The target is a bacterial DUF1330 domain-containing protein.

Target sequence: MIETLVGLHVVDAEVYAEYRRRMTPLLQSVGGGFRYDFEISQTLKAETPETINRLFIITFPNPKAREEFFKDSTYLEIKQALFERGVAATTIIAEYSRGSENQSEEEANSTRS

Starting nanobody, numbered sequentially along the chain: QVQLVESGGGSVQAGGSLRLSCAASGNTSRIAALGWFRQAPGKEREGVAALYLSRDSTYYADSVKGRFTVSLDNAKNTVYLQMNSLKPEDTALYYCAATKHNITFGGLGSWIMDYWGQGTQVTVSA

Computed backbone of the complex, before any changes:
């Protein structure tokens, strides 16, 4: 799993909500998802000047799935029509790999302990 | 939108230097990071160096740290990659790339980039 911690300055909540509605099935189709998703009431400290009022972790099974999603022509149409209007700034705060889980493809469905 | 045009590639002997240029044109006011990627034959494309404009800081891959320097001329909307002490393993097609996303971690991924140049070839002979 590869994961990205992203902060947004959402400036049109309705437009951004429609963006999420349209993009979510495409994200799911490549095995991606959101692990955490927060509306931020107040930023107390930030390294960069851009406002962050939405914070989430987006995840993908591997780098190829992530590349496929962000290059997808349907996604790019949705991004241009909605994301570009609803979001004034995007901040990529962290990127990391999460260790292997008990996935059905390679191993049993048990949890690590 | 944004167009990126690289120049300055060529052939050089090991130990030599080259300076790559990337001229940006179009609607550049929203660009938050500018950087360089490279792809050697049979290898994956990798991030080489970047300027993180919102943080006023730089990124360098471990393999080029201390040898390469990225810089920006705001007046010309041009980013440069000064490549010193070149090695045969630096041989690759070098791409300029830009994004509207602010990057605040110590890394550079191709999936983040919104705009790409066509590439300029760098060949370093032994």
């Amino acid at each position: 799993m590869i994961e990205t911690l992203v902060g947004l300055h959402v400036v049109d909540a309705e437009v951004y909500a429609e963006y999420r509605r349209r993009m979510t099935p495409l994200l799911q189709s490549v095995g991606g998802g959101f692990r955490y998703d927060f509306e931020i009431s107040q930023t107390l400290k930030a390294e960069t000047p851009e406002t962050i009022n939405r914070l989430f972790i987006i995840t993908f099974p591997n780098p190829k799935a992530r590349e496929e999603f962000f290059k997808d022509s349907t996604y790019l149409e949705i991004k241009q029509a909605l994301f570009e209007r609803g979001v004034a700034a995007t901040t990529i705060i962290a990127e990391y790999s999460r260790g292997s889980e008990n996935q059905s493809e390679e191993e049993a469905n048990s949890t690590r302990s | 939108q944004v167009q990126l045009v690289e120049s300055g590639g060529g052939s050089v002997q090991a130990g030599g230097s080259l300076r790559l240029s990337c001229a940006a044109s179009g609607n550049t006011s929203r660009i938050a990071a500018l950087g360089w990627f490279r792809q050697a034959p049979g290898k994956e494309r990798e991030g080489v160096a970047a300027l993180y404009l919102s943080r006023d800081s730089t990124y360098y891959a471990d393999s080029v740290k201390g040898r390469f320097t990225v810089s920006l001329d705001n007046a010309k909307n041009t980013v440069y990659l000064q490549m010193n002490s070149l090695k045969p393993e630096d041989t690759a097609l070098y791409y300029c790339a830009a994004t509207k996303h602010n990057i605040t971690f110590g890394g550079l991924g191709s999936w983040i980039m919104d705009y790409w140049g066509q590439g300029t070839q760098v060949t370093v002979s032994a």

All structures and binding changes here are computed by a structure prediction model, not measured.

## Variant 1

What does T104K+F105L+I112L do in the nanobody's CDR3 loop?

Prediction: It is a far poorer binder by the score, with no reliable docked position. In the starting design, T104 forms backbone hydrogen bonds with target I92, F105 lies along the target's I92–E95 strand, and I112 has no steady contact. Disturbing that strand pairing or its aromatic cover could be responsible, but the three mutations cannot be separated.

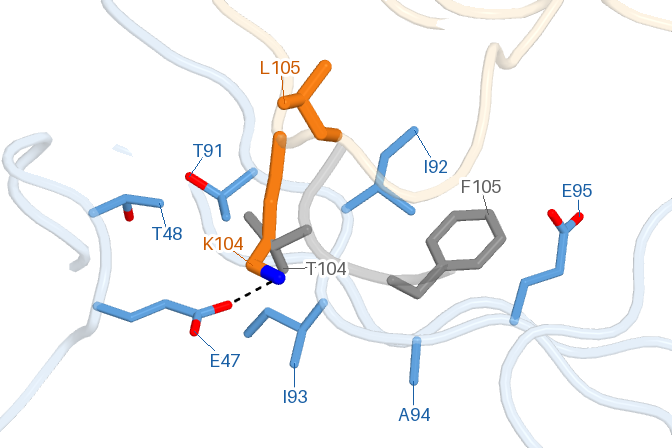
T104K+F105L near target I92–E95, with old side chains gray, new ones orange and target residues blue. Dashes in these pictures mark polar contacts in a single prediction; only those that persist from model to model count as bonds in the text.

## Variant 2

How does the starting design respond to R55N+W111D?

Prediction: The pair is computed to be highly unfavorable, and the complex becomes uncertain. R55, in CDR2, gives up a salt bridge with target E47. W111, in CDR3, gives up packing against target T4, R66 and F70 and a hydrogen bond to E95. A small, charged aspartate seems ill suited to replacing that broad ring beside an acidic neighbor.

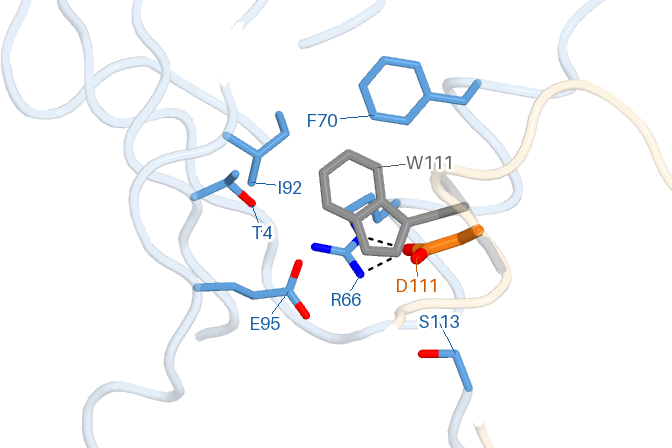
W111D with target T4, R66, F70 and E95.

## Variant 3

What about W111Q+I112T, which puts two neutral polar residues in CDR3?

Prediction: This variant ranks far lower, again without a dependable placement. Glutamine can donate a hydrogen bond but lacks tryptophan's flat surface for covering target T4, R66 and F70. Since the nanobody's I112 has no steady contact to lose, W111Q is the likelier cause, though I112T could affect loop shape.

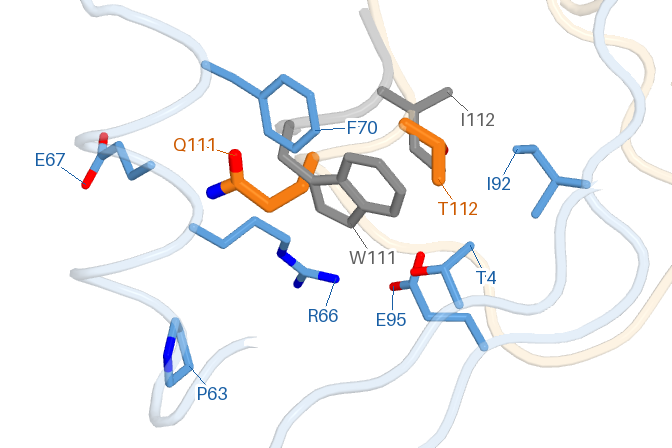
W111Q+I112T with target T4, R66, F70, I92 and E95.

## Variant 4

How does CDR3 fare with T104A+G107L+G109L?

Prediction: The trio is strongly advantageous and becomes the running best. Where two glycines made no steady contact, L107 now packs against target I92, I93 and A94, and L109 against E95. A104 keeps the backbone pairing with target I92 and adds contact with I93.

The nanobody also shifts. Its S54 reaches target P49 and N102 reaches T48, while K100 loses a salt bridge with target E84 and F105 leaves I92, now hydrogen bonding to E47 through its backbone. Extra nonpolar cover on the strand plausibly outweighs the losses.

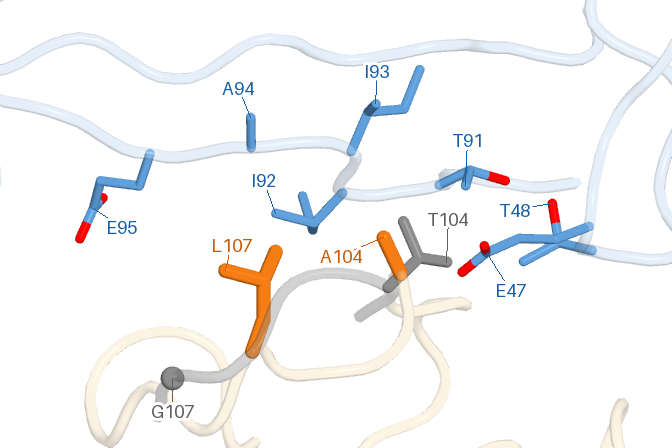
T104A+G107L beside target E47, T48 and T91–E95.

## Variant 5

What happens when F105K+W111R swaps two aromatics for positive charges?

Prediction: The result is far inferior by the score. K105 retains the backbone hydrogen bond to target E47, and R111 forms a salt bridge with target E95. However, R111 loses tryptophan's packing on target T4 and F70 and sits near the positive R66. The new ion pair apparently cannot make up for the missing ring.

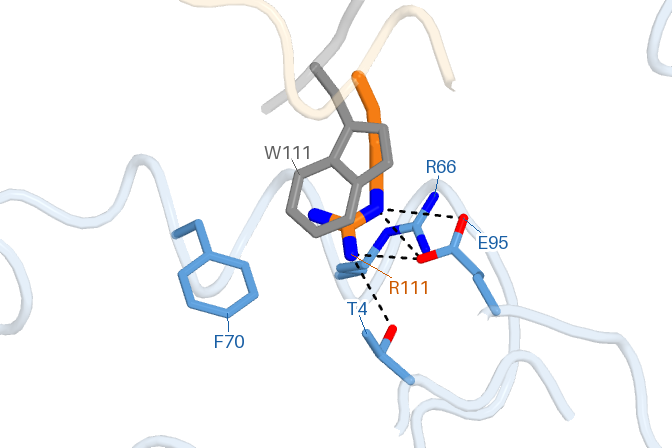
W111R among target T4, R66, F70 and E95.

## Variant 6

Where does R55K+I103F, spanning CDR2 and CDR3, rank?

Prediction: It ranks lower than the running best. F103 packs against target I92, which isoleucine only grazed. K55 trades arginine's salt bridge and packing with target E47 for a hydrogen bond to its backbone, and N102 loses touch with target T48. Those losses may outweigh the gain, or phenylalanine may fit awkwardly.

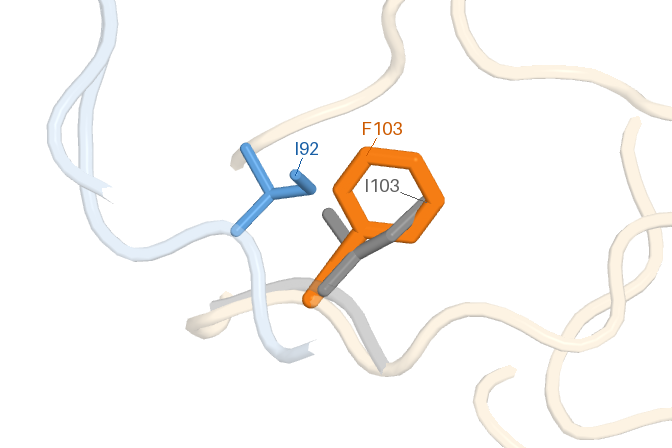
I103F beside target I92.

## Variant 7

What is the effect of two aspartates, R55D+F105D?

Prediction: They are computed to be unfavorable. D55 makes no steady contact, so the salt bridge with target E47 disappears. D105 keeps its backbone hydrogen bond to E47 but brings a negative charge close to that glutamate. Repulsion at this acidic target loop is a reasonable explanation.

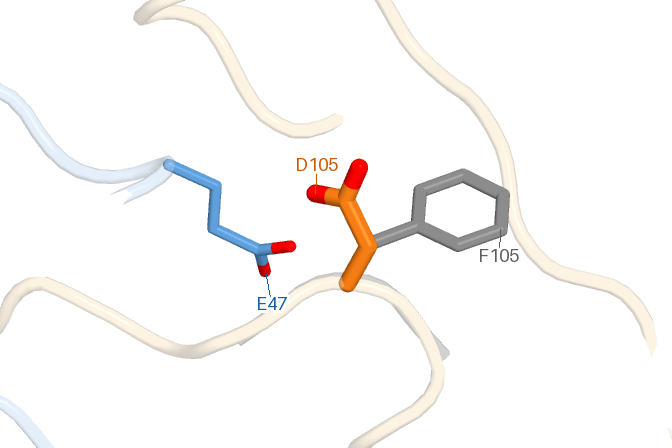
F105D next to target E47.

## Variant 8

How does the aliphatic pair R55I+I103L compare?

Prediction: It is a better predicted binder and takes over as the running best. I55 packs against target T48 in place of arginine's contacts with E47, so that salt bridge is evidently dispensable. L103 settles against target I92, which isoleucine hardly reached. Leucine branches farther from the backbone, which may suit this spot, although either mutation could supply the gain.

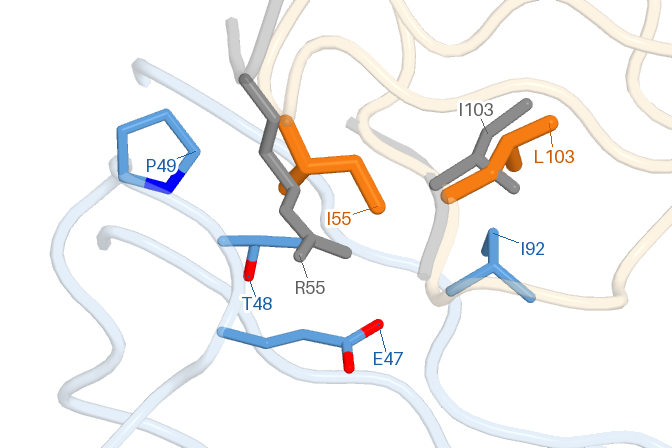
R55I+I103L with target E47, T48, P49 and I92.

## Variant 9

What follows from L107H+S110K in CDR3?

Prediction: A large drop in rank. L107 spans target I92, I93 and A94, whereas H107 reaches only A94. K110 finds no steady partner, replacing a serine that merely brushed target R112. Putting a polar ring on this nonpolar stretch of strand probably accounts for much of the drop.

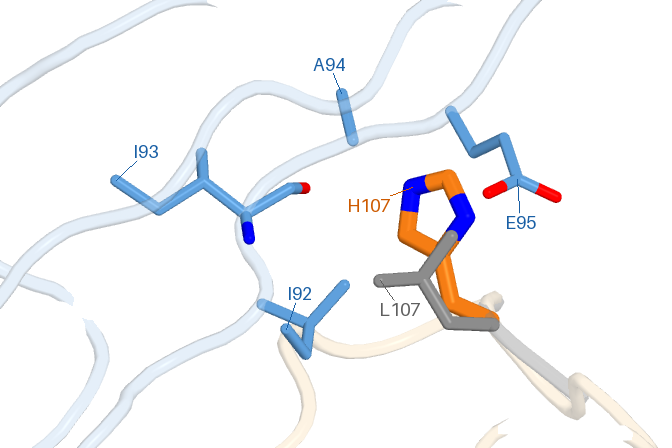
L107H beside target I92–E95.

## Variant 10

How does N102Q+F105P affect the running best?

Prediction: The pair is computed to be favorable and is carried forward. Q102 preserves the backbone hydrogen bonds to target T90 and I92 and the packing on T48 and T91, while its longer side chain also reaches P49 and E50. P105 packs against target E47 instead of hydrogen bonding to it. The wider reach, perhaps with a stiffer loop, seems to offset I55 slipping off target T48 and L107 off I93.

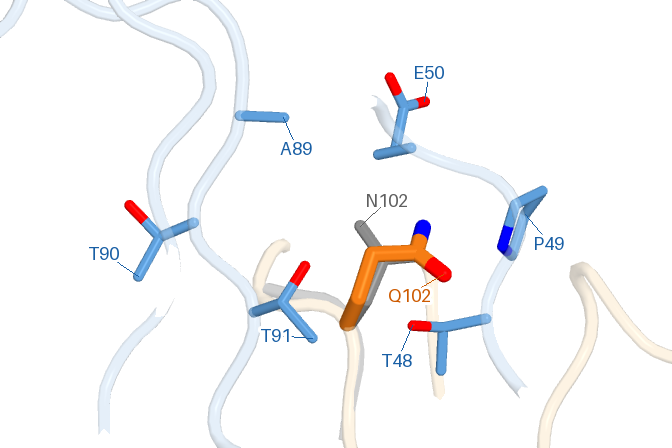
N102Q between target T48–E50 and A89–T91.

## Variant 11

What does A104K+W111R do to this updated design?

Prediction: It is severely damaging. K104 keeps alanine's backbone pairing with target I92 and its packing on I93. R111 forms a salt bridge with target E95 and touches I2, but abandons T4, R66 and F70. With the contacts at 104 intact, losing tryptophan's packing is the more likely cause.

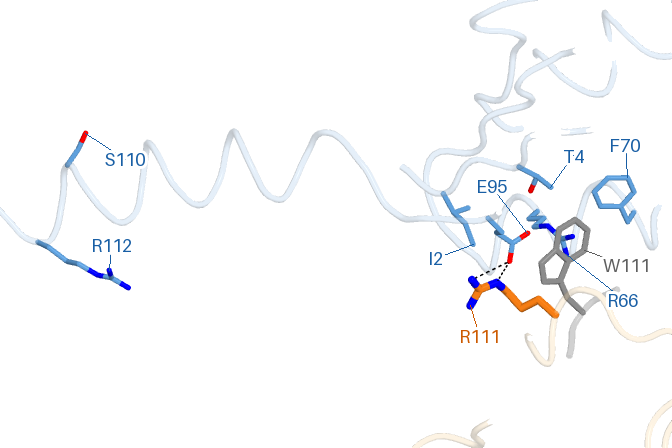
W111R with target I2, T4, R66, F70 and E95.

## Variant 12

What if A104P+P105S moves the proline back one position?

Prediction: The variant is inferior by the score. P104 still touches target I93, but the backbone pairing with I92 is gone, consistent with proline having no amide hydrogen to donate. S105 restores a backbone hydrogen bond to target E47, and I55 and H101 gain contacts, yet these apparently do not replace the broken pairing.

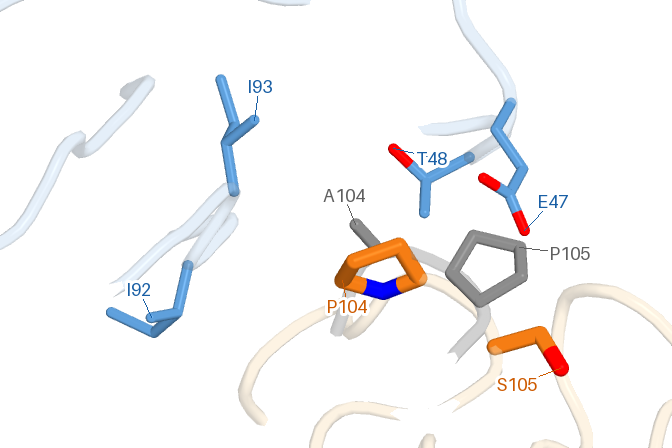
A104P+P105S with target E47, T48, I92 and I93.

## Variant 13

How do the two loops take S54Y+I55D+L103Q?

Prediction: This combination is a poorer predicted binder. Y54 adds target T48 to serine's contact with P49, but D55 has no steady partner where isoleucine made glancing contact. Q103 largely loses leucine's packing on target I92. Reduced nonpolar contact and an acid near the target's acidic loop could both contribute, obscuring any benefit from tyrosine.

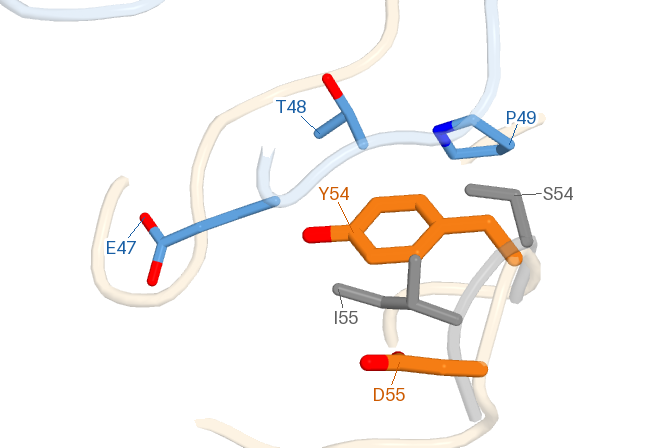
S54Y+I55D beside target E47, T48 and P49.

## Variant 14

What comes of P105E+L109F?

Prediction: It ranks far below the running best. E105 hydrogen bonds to target E47 through its backbone but sets two negative charges close together, echoing the earlier aspartate. F109 packs on target E95 as leucine did, and the nanobody shifts position. Repulsion, loss of proline's rigidity or the bulkier ring could each play a part.

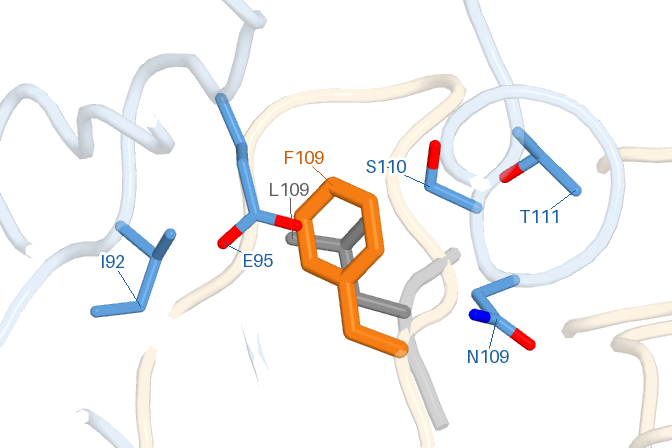
L109F with target I92, E95 and N109–T111.

## Variant 15

How is L107Y+S110G+I112L received?

Prediction: It is computed to be very unfavorable. Y107 contacts target A94 and E95 but leaves I92, which leucine covered. The nanobody's residue 110 stays out of steady contact, and L112 packs on target I92 just as isoleucine did. As with histidine, a ring at 107 seems a poor match, though glycine may also loosen the loop.

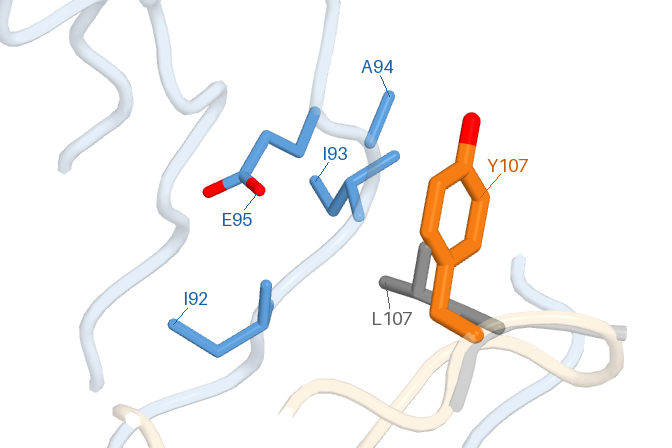
L107Y along target I92–E95.

## Variant 16

What difference does H101L+Q102H make?

Prediction: It is tolerated, ranking about level, and the running best stays unchanged. L101 adds target I92 to histidine's contact with T90. H102 keeps both backbone pairings and hydrogen bonds to target E50, but gives up T48 and P49, while the nanobody's I112 loses target I92. Gains and losses appear to cancel.

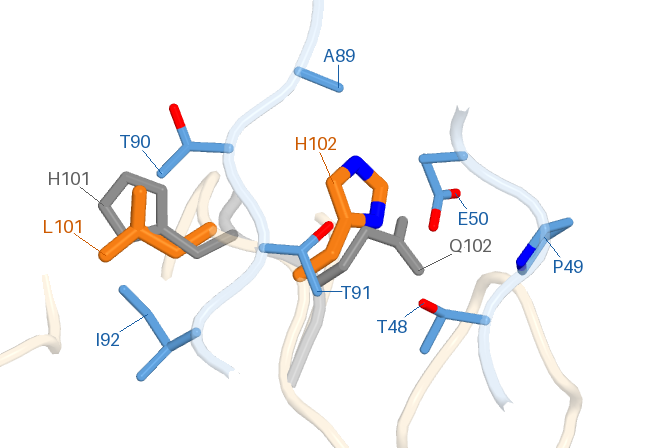
H101L+Q102H with target T48–E50 and A89–I92.

## Variant 17

Where does H101T+L103I+S110T land?

Prediction: It ranks lower. T101 touches target T90 and I92, and the nanobody's T110 makes no steady contact. Back as isoleucine, residue 103 only skims target I92, while Q102 loses target P49 and W111 loses F70. This fits a preference for leucine at 103 without isolating it.

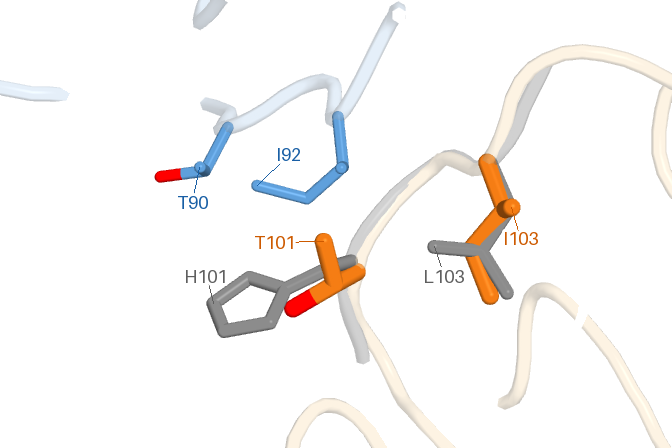
H101T+L103I beside target T90 and I92.

## What this target wants

The best design is variant 10, a far better predicted binder than the start, with a confidently modelled interface. It carries R55I+N102Q+I103L+T104A+F105P+G107L+G109L.

Final sequence: QVQLVESGGGSVQAGGSLRLSCAASGNTSRIAALGWFRQAPGKEREGVAALYLSIDSTYYADSVKGRFTVSLDNAKNTVYLQMNSLKPEDTALYYCAATKHQLAPGLLLSWIMDYWGQGTQVTVSA

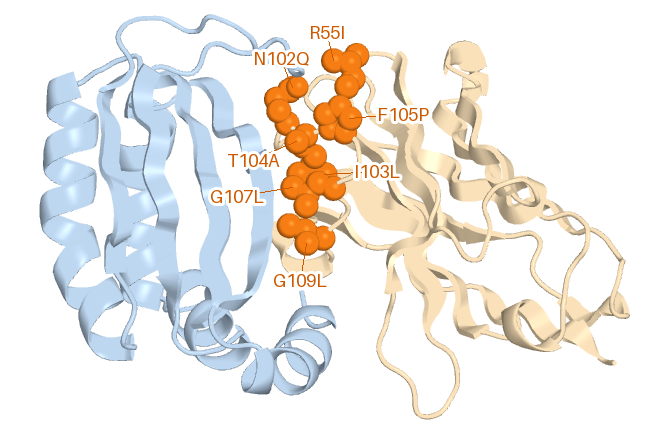
The final complex, with the target pale blue, the nanobody pale orange and side chains differing from the start as orange spheres.

The predictions favor a CDR3 that pairs with the target's T90–E95 strand and covers it with nonpolar side chains. Nanobody positions 102 and 104 supply the backbone hydrogen bonds. Glutamine at 102 also reaches the target's T48–E50 loop, and alanine suffices at 104. Leucines at 103 and 107 join I112 around target I92, while L109 rests on E95 and H101 on T90. W111 covers target T4, R66 and F70 and hydrogen bonds to E95. At the edge, S54 meets target P49, P105 meets E47, and position 55 can be nonpolar.

The predictions argue against replacing W111 with polar or charged residues, even ones that gain a salt bridge. They also disfavor proline at 104, polar rings at 107, and acids at 55 or 105, near target E47. Because every variant combines mutations, these preferences are inferred from patterns, with the case for keeping W111 the most consistent.